Mutating a minibinder against a UVR domain-containing protein

The target, a UVR domain-containing protein from unclassified Candidatus Gracilibacteria, had this sequence: MNDYLTRTIAHYVEEGELDSDQADEAEERLRSRDDLDDAIDNEDFDKAQKIIENVINQVTEETKKILKK

The starting design was a 92-residue minibinder: MSPEQLDVLYRFIAQFVHLLRKEGYNKLADEFEALLVKAQNADNPYPYLVELGKFFDKHSKVTDEIKRAFPKNADNIDLILEALKEIVEEYG

Co-folded model of the target and the binder:
Amino acid sequence: MNDYLTRTIAHYVEEGELDSDQADEAEERLRSRDDLDDAIDNEDFDKAQKIIENVINQVTEETKKILKK
Amino acid sequence: MSPEQLDVLYRFIAQFVHLLRKEGYNKLADEFEALLVKAQNADNPYPYLVELGKFFDKHSKVTDEIKRAFPKNADNIDLILEALKEIVEEYG
């Protein structure tokens, strides 16, 4: 199950959607989430993907805000 | 710019370099990366950031191509261009 998260984050990095710092932050947040662990354990991958995408968006938006005024 | 803002700017430019390589613009990516590394390692990064801003302008057609090919990165690229434009205006 932890391989699923690592592979998913690696895909976002390869596609250029995350840099390595964003990937580390996103993975740290996602590994602390019991709801993600539960979704993966229940094989509810639609829910797992939604949780991951939500955190990815949070991290990328926070990074953009730093560069904005 | 604050050190935190500069860090993000460098990271966004590095990501743009990655996208250039994905599209096969390897020599151009090397040129952007060389300027980025000089800025990151310099005591005063602003002369190199001015050069980067001018280099983005020189290669605006390729930059626009990258924005179209990777629409999820378009906001980041616009933020790079905005920040470097302000730097060129103030320090150039």
């Amino acid at each position: 199950m932890n391989d699923y998260l690592t592979r998913t984050i690696a895909h976002y990095v390869e596609e250029g959607e995350l840099d390595s710092d964003q990937a580390d932050e996103a993975e740290e947040r996602l590994r602390s989430r019991d709801d993600l662990d539960d979704a993966i354990d229940n094989e509810d991958f639609d829910k797992a993907q939604k949780i991951i995408e939500n955190v990815i968006n949070q991290v990328t938006e926070e990074t953009k805000k730093i560069l904005k005024k | 710019m604050s050190p935190e803002q500069l860090d993000v700017l460098y990271r966004f430019i590095a990501q743009f370099v990655h996208l250039l390589r994905k599209e096969g613009y390897n020599k151009l990516a090397d040129e952007f990366e060389a300027l980025l590394v000089k800025a990151q390692n310099a005591d005063n990064p602003y002369p190199y950031l001015v050069e980067l801003g001018k280099f983005f302008d020189k290669h605006s057609k390729v930059t626009d191509e990258i924005k179209r090919a990777f629409p999820k990165n378009a906001d980041n690229i616009d933020l790079i261009l905005e920040a470097l434009k302000e730097i060129v205006e103030e320090y150039g």

The site comprised two parts of the target: an acidic stretch from Glu14 to Gln22, and the end of the chain from Glu61 to Lys69, where Ile66 and Leu67 lay among lysines. The binder met them with its first and fifth helices. All structures and binding effects here came from computation, not from measurement. Each step mutated the best design so far and was judged against it. Residues belong to the binder unless assigned to the target.

Step 1. The binder bearing Gln5Ile + Val8His + Leu79Val was predicted to fall far short of the starting design, and had no reliable bound structure. Gln5 had rested on target Ile66, Val8 on target Thr63, Ile66 and Leu67, and Leu79 on target Lys64 and Lys68. A larger, polar histidine may have suited Val8's mostly nonpolar patch poorly.

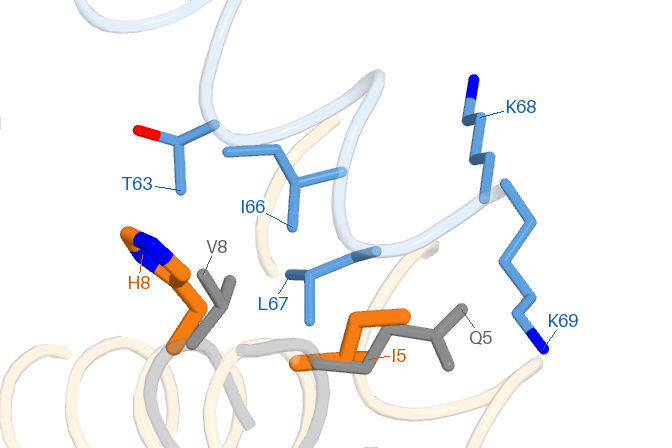
Val8His and Gln5Ile near target Thr63, Ile66 and Leu67, with old side chains gray, new ones orange and target residues blue. These views use one predicted model apiece and draw its polar contacts as dashes; the discussion ignores those that don't recur across predictions.

Step 2. Glu4Val + Arg11Glu + Phe12Asn was a large predicted loss for binding, leaving the binder's placement uncertain. Glu4 had touched target Ile66, Arg11 had formed salt bridges with target Asp19 and Asp21, and Phe12 had covered target Thr63, Lys64 and Leu67. Charge repulsion and the missing aromatic ring were both plausible causes.

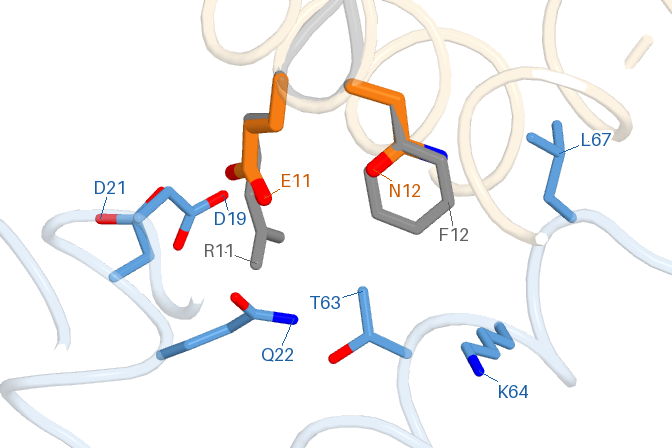
Arg11Glu and Phe12Asn, laid onto the earlier pose, near target Asp19, Asp21, Thr63 and Leu67.

Step 3. Following Arg11Gln + His18Glu + Phe70Glu, the binder was expected to bind much less tightly. Neutral Gln11 hydrogen-bonded to target Asp19 but replaced neither salt bridge. Glu18 lost histidine's hydrogen bond to the backbone of target Glu14, and Glu70 lost a faint contact with target Glu15. All three mutations made the binder more negative near an acidic surface, which probably hurt.

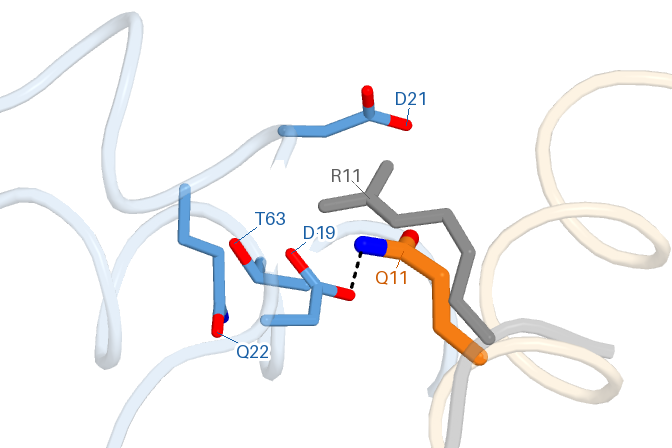
Arg11Gln beside target Asp19 and Asp21.

Step 4. The variant carrying Gln15Glu + Leu79Asn + Ala83Arg performed far worse in the prediction. Glu15 gave up glutamine's hydrogen bonds to the backbone of target Gly16 and Leu18, and brought negative charge to an acidic loop. Polar Asn79 still touched target Lys68 but no longer target Lys64. A new hydrogen bond from Arg83 to the backbone of target Leu67 evidently did not compensate.

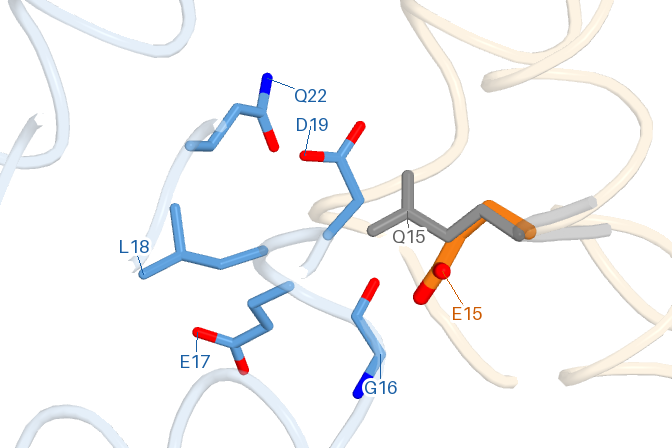
Gln15Glu beside target Gly16, Leu18 and Asp19.

Step 5. Gln15Ile + Leu19Met + Lys22Pro amounted to a large computed loss. Ile15 traded its backbone hydrogen bonds for packing on target Asp19, and Met19 made no lasting contact. Pro22 lost lysine's salt bridge and hydrogen bond to target Glu14 and its contact with target Glu15. Proline may also have distorted the first helix.

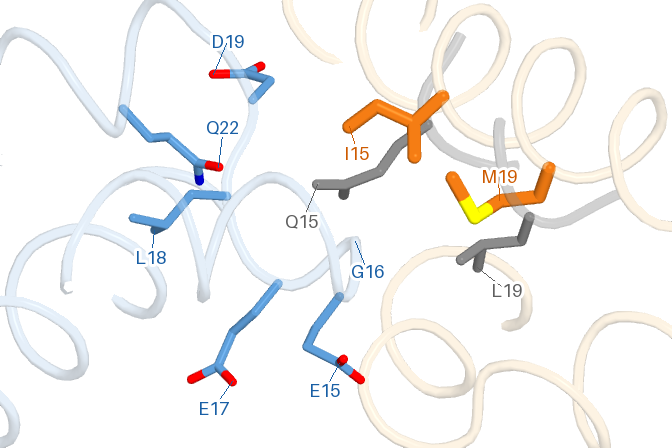
Gln15Ile and Leu19Met near target Glu15, Gly16 and Asp19.

Step 6. After Tyr10Met + Asn26Asp + Ser60Pro, the binder was predicted to bind more tightly. None of these positions, in the first, second and fourth helices, held a steady contact with the target before or after. His18 gained packing on target Glu14, but the contacts otherwise left the gain unexplained. All three mutations were carried forward.

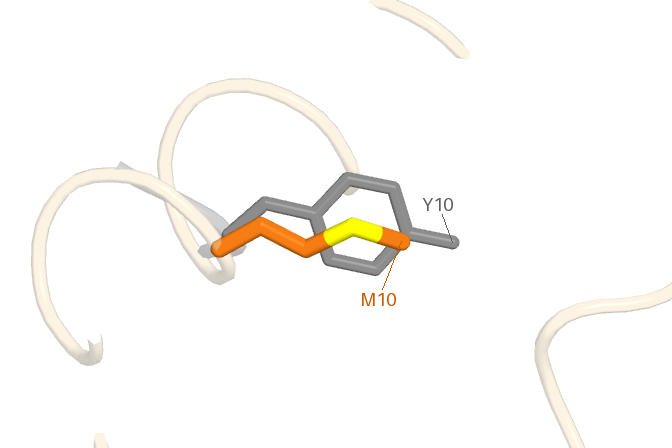
Tyr10Met, with no target residue close enough to be drawn.

Step 7. The binder bearing Val8Leu + Arg11Leu + Glu82Tyr was predicted to underperform the best design so far by a wide margin, with no dependable complex. Leu11 could not form arginine's salt bridges to target Asp19 and Asp21, and Leu8 may have crowded the patch around target Ile66. Glu82 had lain outside the interface.

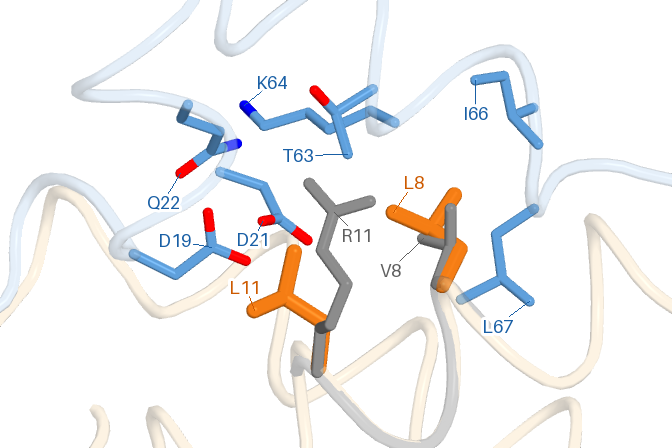
Arg11Leu and Val8Leu, laid onto the earlier pose, near target Asp19, Asp21, Ile66 and Leu67.

Step 8. Glu4Arg + Gln5Trp + Leu79Met was a predicted loss for binding. Arg4 still lay on target Ile66, while Trp5 moved its packing and backbone hydrogen bond from target Ile66 to Leu67. Met79 added target Leu67 to leucine's contacts, and Arg11 stopped packing on target Asp19. Arg4 may have been unwelcome near the target's terminal lysines, although the contacts showed no such repulsion.

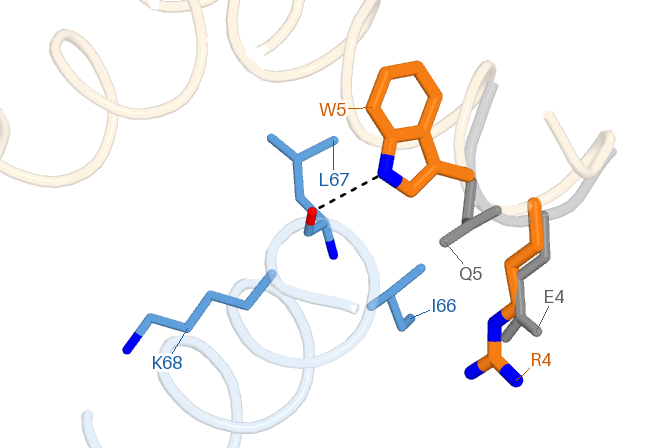
Gln5Trp and Glu4Arg near target Ile66 and Leu67.

Step 9. Following Val8Phe + Arg11Asn + Leu79Asp, modelled binding was far weaker and no trustworthy pose emerged. The mutations put a bulky ring where valine had fitted against target Thr63, Ile66 and Leu67, removed the charge facing target Asp19 and Asp21, and replaced the leucine lying on target Lys64 and Lys68. Any of these could have been responsible.

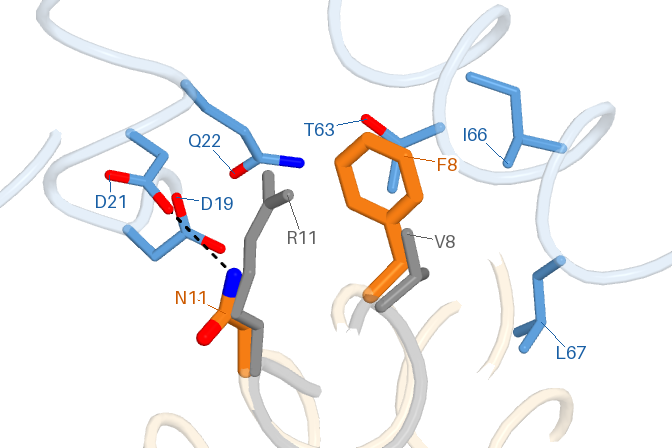
Arg11Asn and Val8Phe near target Asp19, Asp21, Ile66 and Leu67.

Step 10. The variant carrying Gln5Trp + Leu79Met + Glu86His was predicted to perform much like the best design so far, and was not kept. Trp5 and Met79 again reached target Leu67, while position 86 stayed clear of the target. The shared pair thus seemed tolerable, pointing to Glu4Arg as the liability in step 8, unless His86 helped indirectly here.

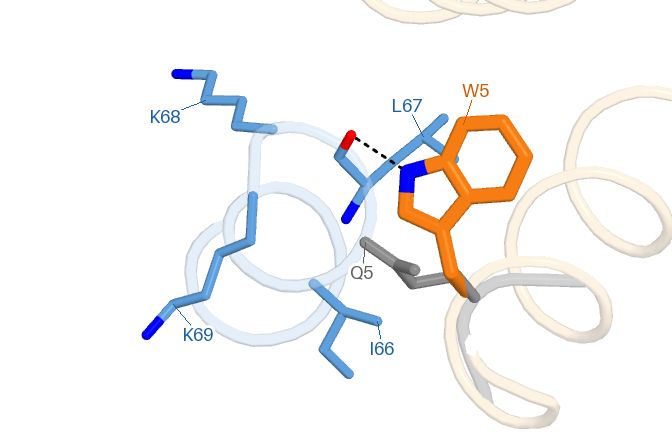
Gln5Trp near target Ile66 and Leu67.

Step 11. Glu4Thr + Leu9Tyr + Lys22His was a large loss for predicted binding. Thr4 kept the contact with target Ile66, and Tyr9 leaned more fully on target Leu67, but Phe12 came off target Lys64. His22 left target Glu15 and only grazed target Glu14. Shorter and mostly uncharged, histidine probably served these glutamates less well than lysine.

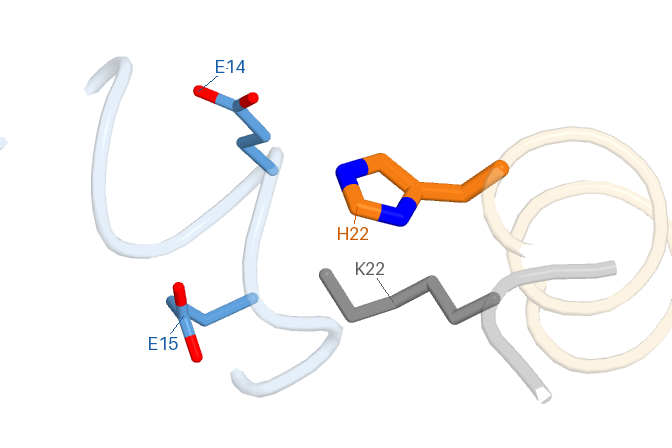
Lys22His beside target Glu14 and Glu15.

Step 12. With Gln15Arg + Leu19Tyr + Asn73His, the binder was expected to bind far less tightly. Arg15 exchanged its backbone hydrogen bonds for a salt bridge to target Asp19 and a hydrogen bond to target Gln22. Tyr19 hydrogen-bonded to the backbone of target Gly16, while His73 lost asparagine's bond there and rested on target Glu17. The new contacts looked favorable, but three larger side chains may have crowded the loop.

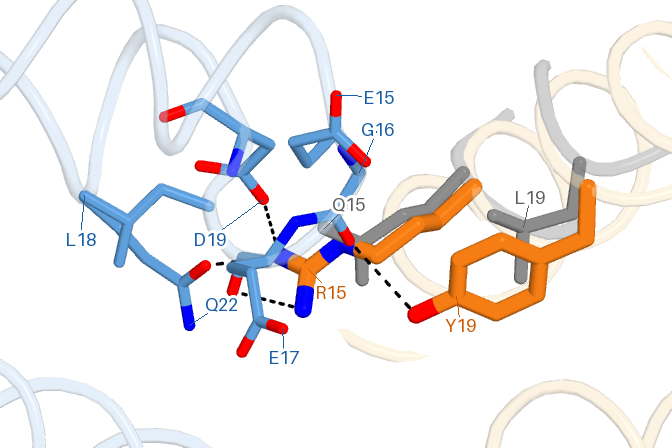
Gln15Arg and Leu19Tyr near target Gly16, Asp19 and Gln22.

Step 13. The binder bearing Leu9Ile + Lys22Asn + Leu79Asp fell far behind in predicted binding. Ile9 settled on target Leu67, and Asn22 hydrogen-bonded to the backbone of target Glu14 but left target Glu15. Despite its complementary charge, Asp79 lost contact with target Lys64 and Lys68, touching target Leu67 instead. This suggested that position 79 needed nonpolar bulk against the lysines' hydrocarbon stems.

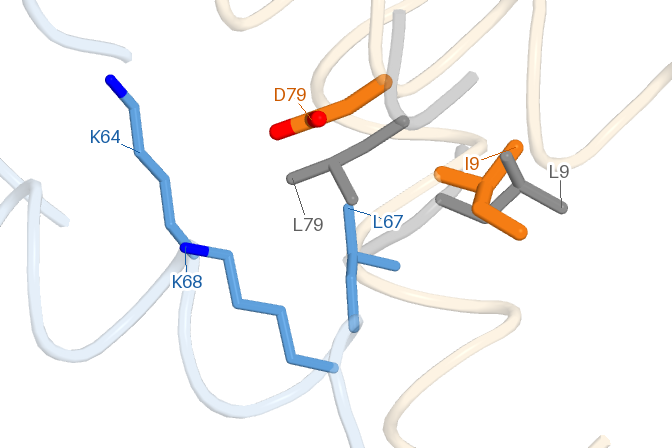
Leu79Asp and Leu9Ile near target Lys64, Leu67 and Lys68.

Step 14. Asp75Glu + Glu82Arg + Tyr91His was a predicted gain for binding. Asp75 had formed a salt bridge with target Lys64 alone, whereas the longer Glu75 also reached target Lys68, though it neared the like-charged target Glu61. Positions 82 and 91 made no steady target contact, so the added bridge was the likeliest explanation, although it was not tested alone. All three mutations were kept.

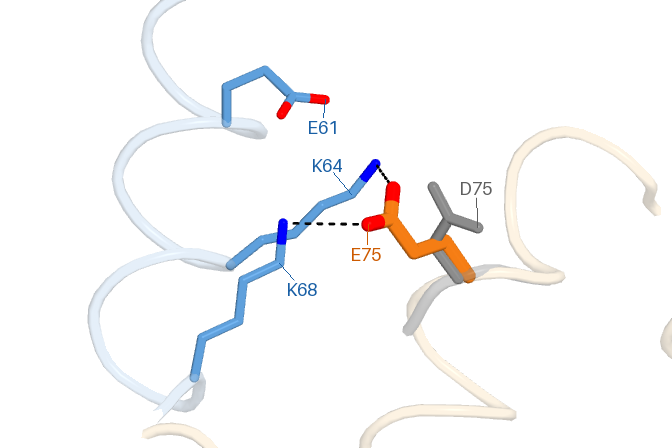
Asp75Glu among target Glu61, Lys64 and Lys68.

Step 15. Following Val8Ile + Asn73Gln + Leu79Asp, the binder was predicted to bind less tightly. Ile8 preserved valine's contacts with target Thr63, Ile66 and Leu67, and Gln73 kept the hydrogen bond to the backbone of target Gly16, although Lys72 stopped packing on target Glu17. Asp79 merely brushed target Leu67 and Lys68, making the loss of leucine's packing the chief suspect.

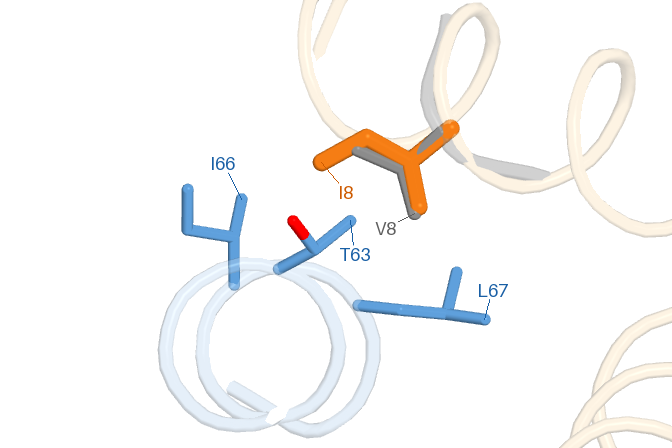
Val8Ile against target Thr63, Ile66 and Leu67.

Step 16. The variant carrying Arg11Ser + Asn73Leu + Glu90Arg was computed to perform far worse. Ser11 offered a hydrogen bond to target Asp19 in place of arginine's salt bridges. Leu73 touched target Glu17 but could not hydrogen-bond to target Gly16, and position 90 remained outside the interface. Lys22 also lost its bridge to target Glu14. Weaker charge pairing along the acidic stretch probably contributed.

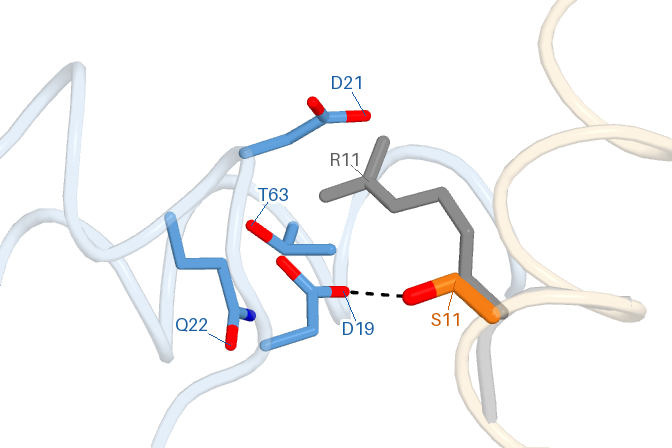
Arg11Ser beside target Asp19 and Asp21.

Step 17. Asn73Thr + Glu75Arg + Leu79Ala was a large modelled loss. Arg75 gained a salt bridge to target Glu61, but forfeited those to target Lys64 and Lys68 and placed positive charge beside the former. Ala79 appeared too small to cover these lysines, and Thr73 lost the hydrogen bond to target Gly16. Pairing with the lysines seemed more valuable than pairing with the glutamate.

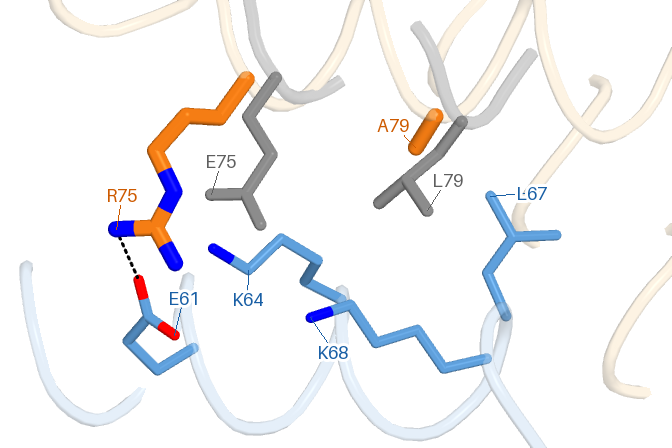
Glu75Arg and Leu79Ala near target Glu61, Lys64 and Lys68.

Step 18. After Gln15Gly + Asn73Gln + Glu90Ala, the binder was predicted to bind more tightly, and all three mutations were kept. Gly15 gave up contact with target Gly16 and Asp19, Gln73 only skimmed target Gly16 and Glu17, and position 90 stayed away from the target. These contacts did not explain the gain. Glycine may have left the target's loop more room, and the glutamine's hydrogen bonds were evidently dispensable here.

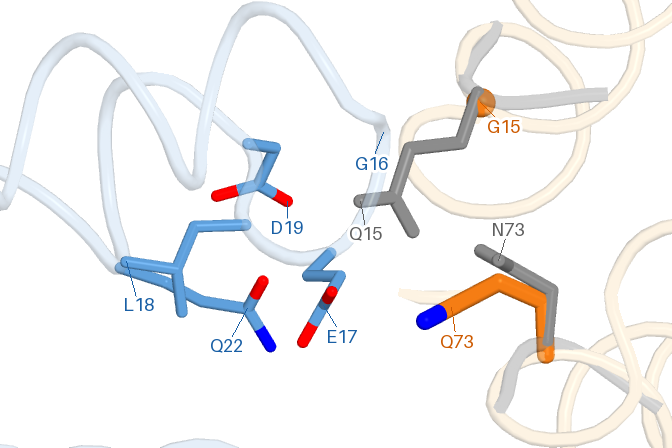
Gln15Gly and Asn73Gln near target Gly16, Glu17 and Asp19.

The best design overall combined the mutations of steps 6, 14 and 18. It had a confidently modelled interface and was predicted to bind far better than the starting design. Its sequence was: MSPEQLDVLMRFIAGFVHLLRKEGYDKLADEFEALLVKAQNADNPYPYLVELGKFFDKHPKVTDEIKRAFPKQAENIDLILRALKEIVEAHG

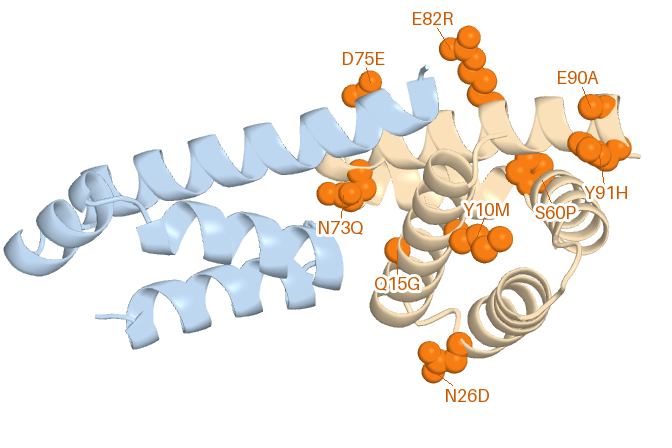
The final complex, with the target pale blue, the binder pale orange and side chains that differ from the start as orange spheres.

Although no mutation was tested alone, the predictions favored a binder that matched both charged regions of this target. On the acidic side, they favored Arg11 against target Asp19 and Asp21, Lys22 near target Glu14 and Glu15, and Lys72 against target Glu17, with His18 bonding to the backbone of target Glu14. On the basic side, they favored Glu75, long enough to bridge target Lys64 and Lys68.

The preferred packing came from a compact Val8 and an aromatic Phe12 around target Thr63 and Leu67, with Glu4 and Gln5 on target Ile66. Position 79 suited a sizeable nonpolar residue, leucine or perhaps methionine. The predictions disfavored variants that replaced Arg11 or Lys22, made position 75 positive, enlarged position 8, or made position 79 small or polar. At position 15, variants with glutamate, isoleucine or arginine fared poorly, while the best design had glycine, so additional contacts did not in themselves mean better predicted binding.